# Editing a helical minibinder against an adhesin GIN domain

The binder covers a row of glycine-rich loops and the neighboring strands on the head GIN domain of a putative bacterial autotransporter adhesin. Glycine has no side chain, so these loops expose their backbone, while the strands carry polar and charged groups, many of them basic.

Target: MSPARVSILSSFLLFAACAHAQEPKDSASASAQQRGGQSIEVADFDEVSVSHGIKAEVKVGPKSVRLEGPAELVSRIQLEVDDGELHTRVDKSAFNKFRGGSVRLYISSPRIEGIHASGGSRVDAEASRTDKFEVEASGGSIVKVRGVDARQVEAEASGGSDVTLSGQATDLDVEVSGGSTLRALDVKGVKTLDAEASGGSRVEADATERISGEASGGSTLQLVSRPSRNEVTSSGGSRILYKD

Starting binder: DDDDDDDDDDELDQLIIRILQEQARISERLEEILERNPGNKELKRIVVRILRVMMIIKEILHELREEMDEEEERRR

Predicted starting complex, target first:
Amino acid sequence: MSPARVSILSSFLLFAACAHAQEPKDSASASAQQRGGQSIEVADFDEVSVSHGIKAEVKVGPKSVRLEGPAELVSRIQLEVDDGELHTRVDKSAFNKFRGGSVRLYISSPRIEGIHASGGSRVDAEASRTDKFEVEASGGSIVKVRGVDARQVEAEASGGSDVTLSGQATDLDVEVSGGSTLRALDVKGVKTLDAEASGGSRVEADATERISGEASGGSTLQLVSRPSRNEVTSSGGSRILYKD
Amino acid sequence: DDDDDDDDDDELDQLIIRILQEQARISERLEEILERNPGNKELKRIVVRILRVMMIIKEILHELREEMDEEEERRR
């Protein structure tokens, strides 16, 4: 594509306009680097929320936020931190629909304790060690989180979304609806599971001490263990399956 | 015009997202139908079949999005 896309990495200049308008004309050549993108200054955060079809990679590491994509789209995205949550906002003053599929968001933070995706967004994330980890996907979104290391995990998927989790946790709370899928069999050490699946959805999860929950509306709970405390029910053509 | 692939991929991706969201709304409506008609075994069988087909379609659509992403990565 044309140099116009490269010059639009100059939303880096919008970011820099607050403090460094002069310094880095020479940095413009660095920002034209293939993998460069614009660094964006934000407050500290430990949760990430991605919307509007944007594709994000989230890693545990020193705080860093970078956007890549067509300048017309990137200029319409605002990254804000509110109550420890970094989120995307799209400028409503533009009349045309926002299509975030060609936008890439690269995020790192020393703590990653929650991932939220909506509007068809895609997030590939690492998690950091925490007491409680949260993940939510809605509106056709896809979320993959690895390295979960938590006492409690709360996970939701709705609106035709997919969530895949791996790592370790003690307590797992899962709610899936609207034709969504949540896969958590690679989360190890789970002692208690509370799982709800509705609207033709699928949950794959397990726990060794207690399982409770419900499948309804043609949904599936795919389990593995049969602990002595096993209180799962199904209704409306749903099924509860146990993998050997 | 076959040489501006980026615009076509974005349009297809947005169509897929919209389809997924509509399927989810339909899934919720179908569950409401089951709740209002708990003793209707034939309706239950039909609705469950529909929901299973919709899950297959969702999986295919997400696979298509994955393939589009992999192609885009090879171009970058």

The binder has 76 residues and lays two helices across this surface. All structures and binding outcomes here are computer predictions, not measurements. Each design is compared with the baseline, the best binder so far.

## Gln14Phe

Binder Gln14, in the first helix, rests against target Arg99. With phenylalanine there, predicted binding is stronger, and this design becomes the baseline. The ring keeps the same partner and probably offers arginine a broader surface, suited to a cation–π interaction.

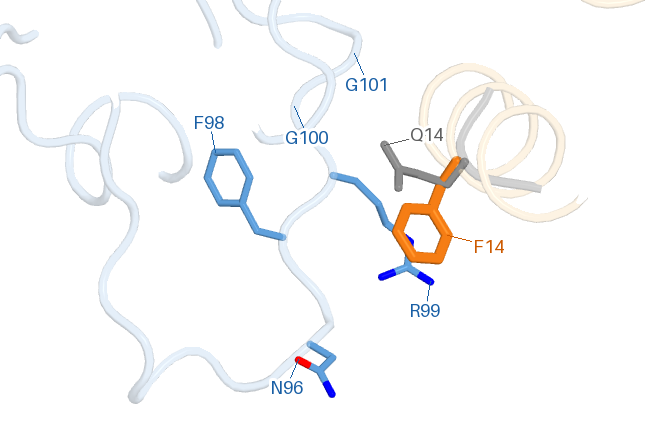
Gln14Phe near target Phe98 and Arg99, with the old side chain gray, the new one orange and target residues blue. Dashes in these pictures mark polar contacts in a single prediction; some don't hold up in repeat predictions, and the text doesn't count them.

## Asp13Glu + Asp69Phe

Binder Asp13 only grazes target Gly101 and Arg122, while Asp69, in the second helix, forms salt bridges with target Lys55, Arg104 and Arg122.

Predicted binding strengthens, and both edits join the baseline. The longer Glu13 reaches target Lys55, and Phe69 lies against Lys55 and Arg122. The pair may supply both charge pairing and nonpolar cover to this basic patch, though their contributions cannot be separated.

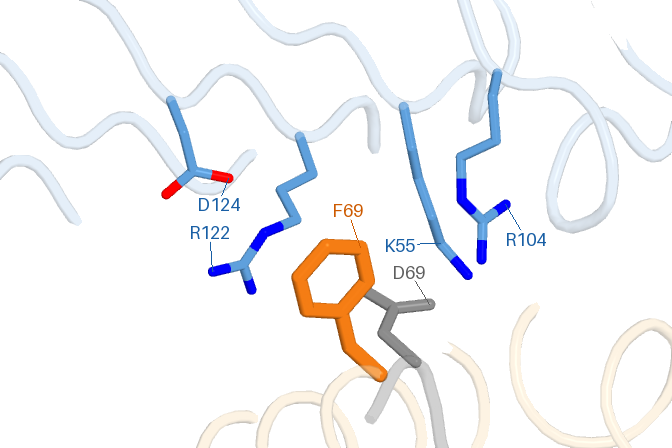
Asp69Phe beside target Lys55, Arg104 and Arg122.

## Asp10Ala + Lys44Arg + Glu66Asn + Glu72Asp

Binder Asp10 hydrogen-bonds to target Ser102, and Lys44 touches target Gly236. Glu66 pairs with the target's Arg122 and Lys144, and Glu72 with its Lys55 and Arg104.

Predicted binding is about the same, so the baseline stays. Ala10 loses the hydrogen bond, Arg44 adds contact with target Gly237, Asn66 hydrogen-bonds to target Arg122, and Asp72 retains target Arg104. The lost interactions may be dispensable or offset by the gains.

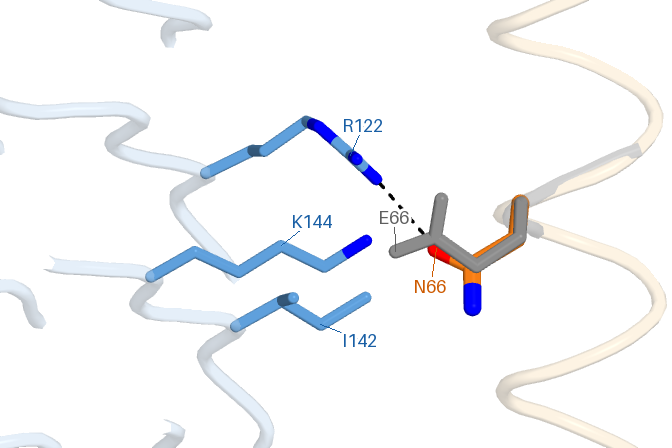
Glu66Asn near target Arg122, Ile142 and Lys144.

## Glu13Ala + Leu51Val

Binder Glu13 pairs with target Lys55, and Leu51, in the second helix, sits against target Gly200.

This design has weaker predicted binding and is set aside. Ala13 makes no lasting contact, while Val51 touches target Gly200 and Gly218. The missing salt bridge is a plausible cause, but valine is also less favorable in helices than leucine.

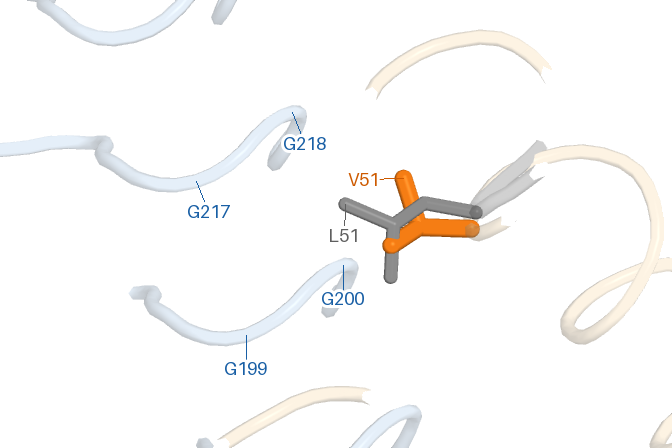
Leu51Val by target Gly200 and Gly218.

## Lys58Tyr + Phe69Tyr

In the second helix, binder Lys58 forms a salt bridge with target Asp162 and a hydrogen bond with Thr181. Binder Phe69 covers target Lys55 and Arg122.

Predicted binding weakens, and neither edit is kept. Tyr69 retains its partners, whereas Tyr58 trades polar interactions for contact with target Gly160 and Gly179. That makes position 58 the likelier cause.

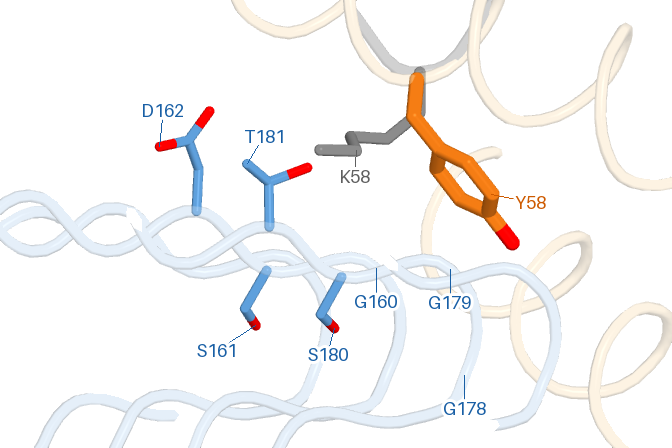
Lys58Tyr near target Gly160, Asp162, Gly179 and Thr181.

## Lys58Met

Here binder Lys58, the partner of target Asp162 and Thr181, changes alone. Predicted binding is weaker, so lysine stays. Met58 touches only target Gly179. Methionine resembles lysine in length but lacks its charged amino group, so that group probably matters, which also fits the tyrosine result.

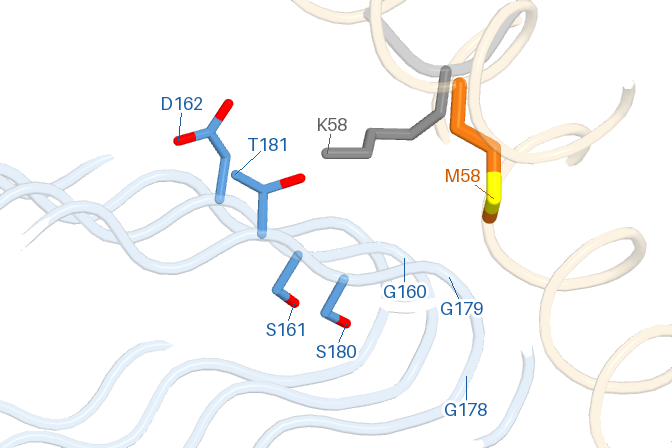
Lys58Met near target Asp162, Gly179 and Thr181.

## Met55Tyr

Binder Met55, in the second helix, lies against target Gly179 and Ser201. Tyrosine leaves predicted binding essentially unchanged and is not adopted. It hydrogen-bonds to target Thr181 and reaches Arg202, but binder Glu31, Leu34 and Leu51 lose glycine contacts, perhaps canceling the gain.

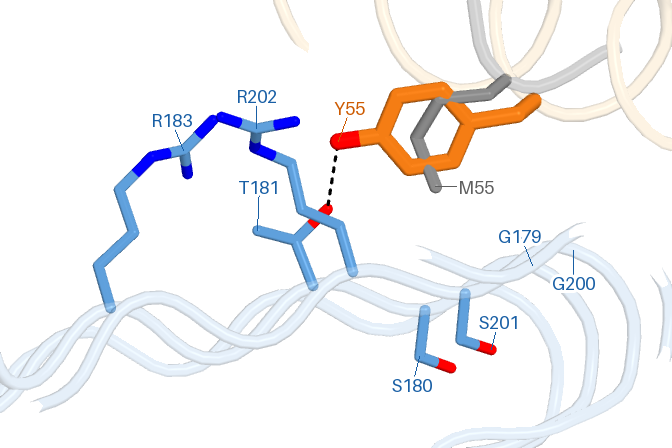
Met55Tyr among target Gly179, Thr181, Ser201 and Arg202.

## Asp5Glu + Glu31Ala + Met55Tyr + Glu72Ala

Binder Asp5 has no lasting target contact, and Glu31, in the first helix, hydrogen-bonds to target Ser216 and the Gly199 backbone. Met55 touches target Gly179 and Ser201, while Glu72 pairs with target Lys55 and Arg104.

Stronger predicted binding makes this the new baseline. Glu5 stays clear of the target, Ala31 touches target Gly217, Tyr55 again meets target Thr181 and Arg202, and Ala72 only brushes target Arg104. Binder Glu28 and Leu34 gain glycine contacts.

Because Met55Tyr alone made little difference, the gain seems to need at least one other edit. A small residue at 31 may let the helix settle against the loops, but no design isolates it.

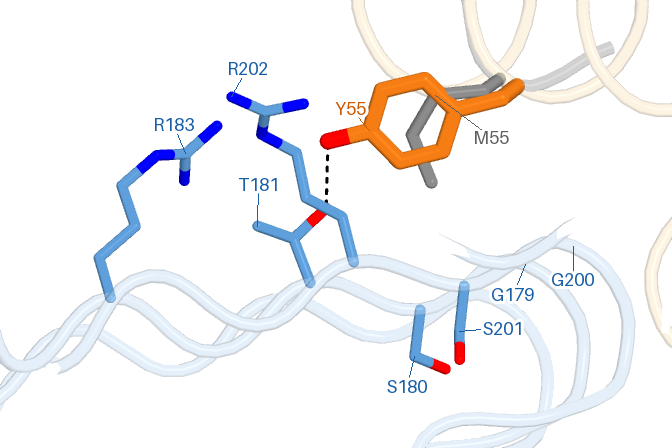
Met55Tyr beside target Thr181 and Arg202.

## Glu35Lys

Binder Glu35, late in the first helix, scarcely reaches target Ser216. Reversing its charge has no clear effect on predicted binding, and the baseline stands. Lys35 finds no lasting partner, suggesting that this position lies outside the main interface.

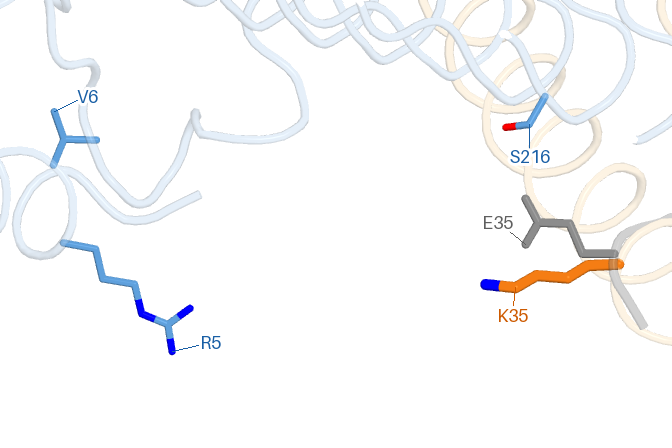
Glu35Lys near target Ser216.

## Phe14Met + Ala24Pro + Glu28Gln + Glu73Asp

Binder Phe14 rests against target Arg99, and Ala24 against target Gly159 and Gly178. Glu28 hydrogen-bonds to that Gly178 backbone, and Glu73 pairs with target Arg104.

Predicted binding is far weaker, and the edits are dropped. Met14, Pro24 and Asp73 keep their partners, but Gln28 loses contact. Proline cannot donate a backbone hydrogen bond and may distort the first helix where it meets the loops. Losing the ring at 14 could also contribute.

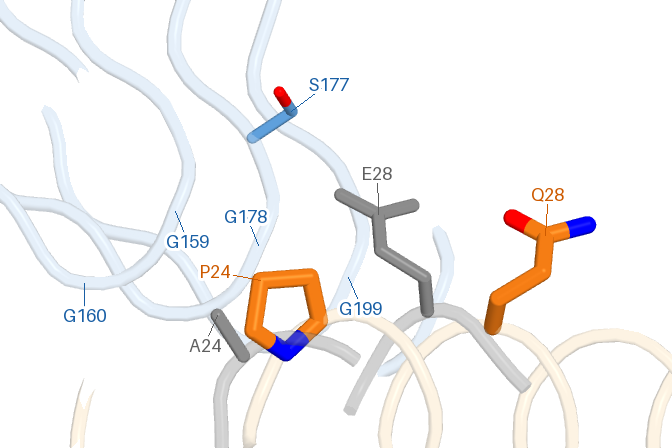
Ala24Pro and Glu28Gln by target Gly159 and Gly178.

## Glu13Arg

Binder Glu13 forms a salt bridge with target Lys55. Arginine in its place weakens predicted binding and is not kept. It touches target Gly101 but brings positive charge near Arg104. Together with the design containing Ala13, this suggests that the basic patch favors an acid here.

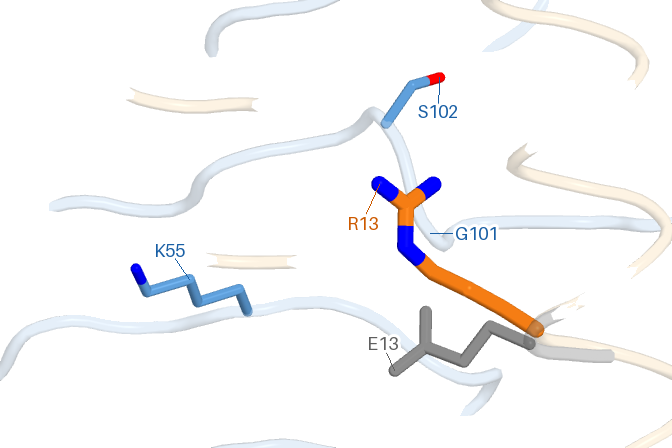
Glu13Arg near target Lys55, Gly101 and Ser102.

## His62Lys + Arg65His

Both binder residues, in the second helix, touch target Ile142 and hydrogen-bond to loop backbone: His62 to target Gly160, and Arg65 to target Gly120 and Gly140.

The baseline stays because predicted binding is weaker. Both replacements still touch Ile142, but the backbone bonds vanish, and Lys62 approaches the like-charged target Arg183. These loops probably need precisely placed hydrogen-bond donors, though either edit could be responsible.

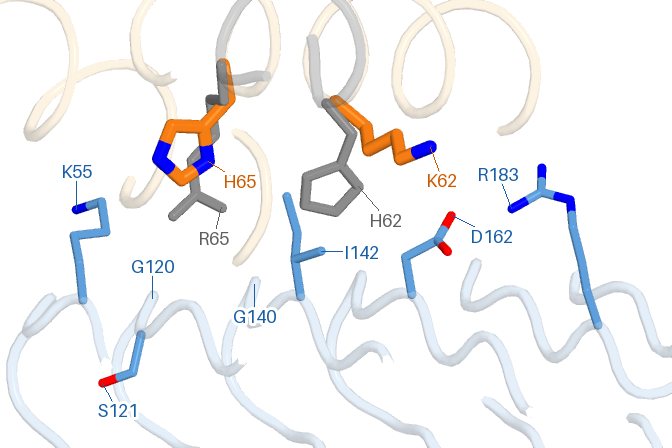
His62Lys and Arg65His among target Gly120, Gly140, Ile142, Asp162 and Arg183.

## Phe14Gln + Tyr55Met + His62Asn + Phe69Asp

Binder Phe14 meets target Arg99, Tyr55 meets target Thr181 and Arg202, His62 bonds to target Gly160, and Phe69 covers target Lys55, Arg104 and Arg122.

The result is weaker predicted binding, and the design is discarded. Gln14 still touches Arg99, Met55 returns to target Gly179 and Ser201, Asn62 bonds to target Asp162 instead of the loop, and Asp69 pairs with Lys55 and Arg104. Removing aromatic rings from beside target arginines may explain the loss, as may the missing backbone bond.

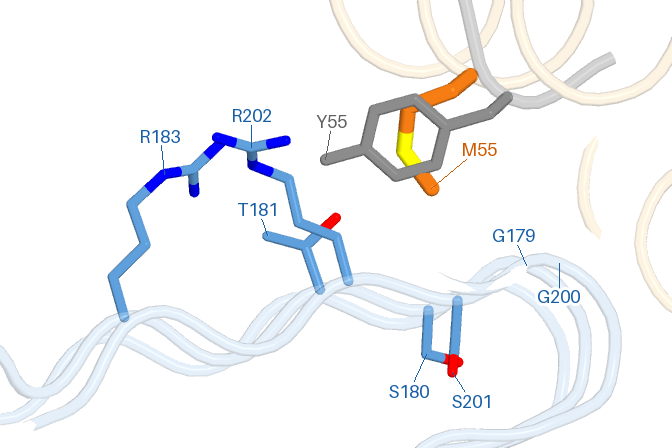
Tyr55Met among target Gly179, Thr181, Ser201 and Arg202.

## Asp10Glu + Ile17Leu + Glu66Arg + Glu70Trp

Binder Asp10 bonds to target Ser102, Ile17 sits against target Gly120, and Glu66 pairs with target Arg122 and Lys144. Glu70 has no lasting contact.

Predicted binding becomes much weaker, so none of these edits is retained. Glu10, Leu17 and Trp70 only skim the target, while Arg66 pairs with target Asp162. Binder Leu20 and Gln21 lose their loop contacts.

An earlier design tolerated alanine at 10 and asparagine at 66. A poorer fit at 17, or added positive charge or bulk beside the basic patch, is therefore a likelier explanation than those lost bonds.

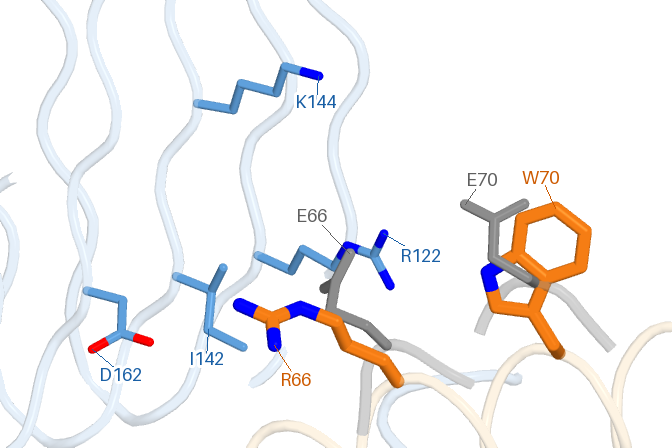
Glu66Arg and Glu70Trp near target Arg122, Ile142, Lys144 and Asp162.

## Asp3Glu + Glu11Leu

Binder Asp3 has no lasting partner, while Glu11 forms a salt bridge with target Arg99. Predicted binding holds steady, as does the baseline. Glu3 remains free, and Leu11 still lies against Arg99, suggesting that this salt bridge is not essential.

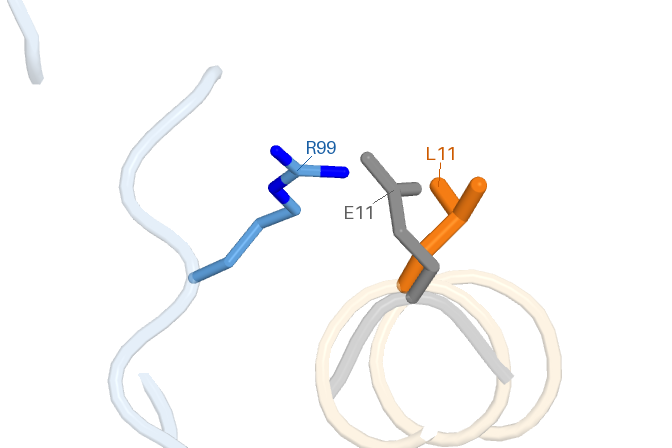
Glu11Leu beside target Arg99.

## Glu11Leu + Arg52Asp

Binder Glu11 pairs with target Arg99, and Arg52, in the second helix, sits near the like-charged target Arg239.

Predicted binding is about equal to that of the baseline, which is retained. Leu11 again touches Arg99, and Asp52 forms salt bridges with target Arg202 and Arg239. The contacts do not explain why this better charge match brings no gain.

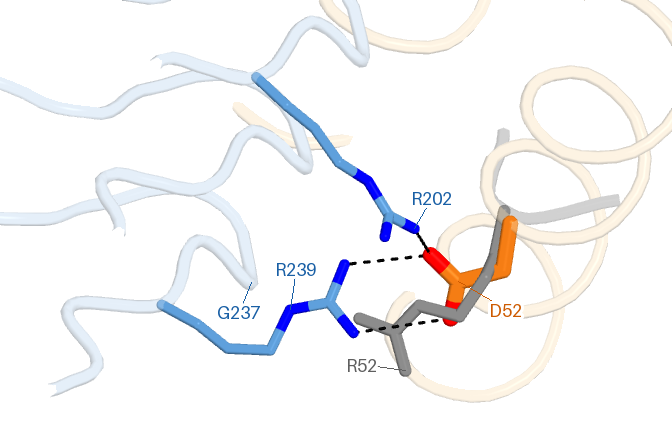
Arg52Asp near target Arg202 and Arg239.

## The best design

The best design carries Asp5Glu + Asp13Glu + Gln14Phe + Glu31Ala + Met55Tyr + Asp69Phe + Glu72Ala. Its predicted binding is far stronger than the starting binder's, and its interface is modelled with confidence.

Final binder: DDDDEDDDDDELEFLIIRILQEQARISERLAEILERNPGNKELKRIVVRILRVMYIIKEILHELREEMFEEAERRR

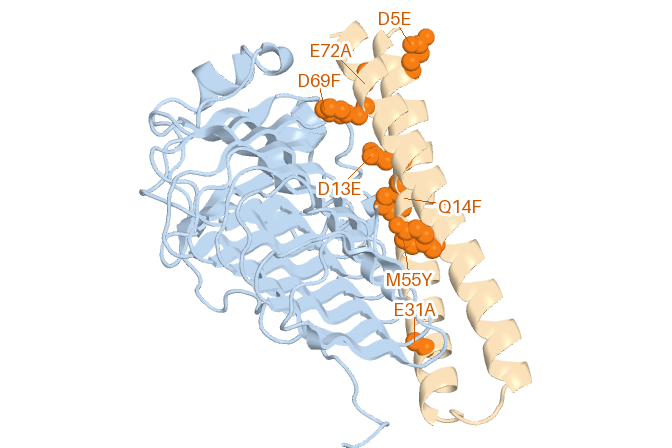
The final complex, with the target pale blue, the binder pale orange and side chains that differ from the start as orange spheres.

## What this target wants from a binder

The clearest predicted preferences are for binder Phe14 against target Arg99, an acidic Glu13 reaching target Lys55, and a positive Lys58 meeting target Asp162 and Thr181.

From combined edits, the predictions also favor binder His62 and Arg65 as donors to the loop backbone, Phe69 over the basic patch, and nonpolar Ile17, Ala24, Ala31 and Leu51 against the glycines. Tyr55 belongs to a favorable combination but adds little alone. Binder positions 11, 35 and 52 appear tolerant.

The predictions argue against arginine at 13 and uncharged residues at 58 and, less directly, against proline at 24 or added positive charge and bulk at 66 and 70. Extra salt bridges do not guarantee stronger predicted binding, and designs that preserve the fit along the glycine loops generally fare better.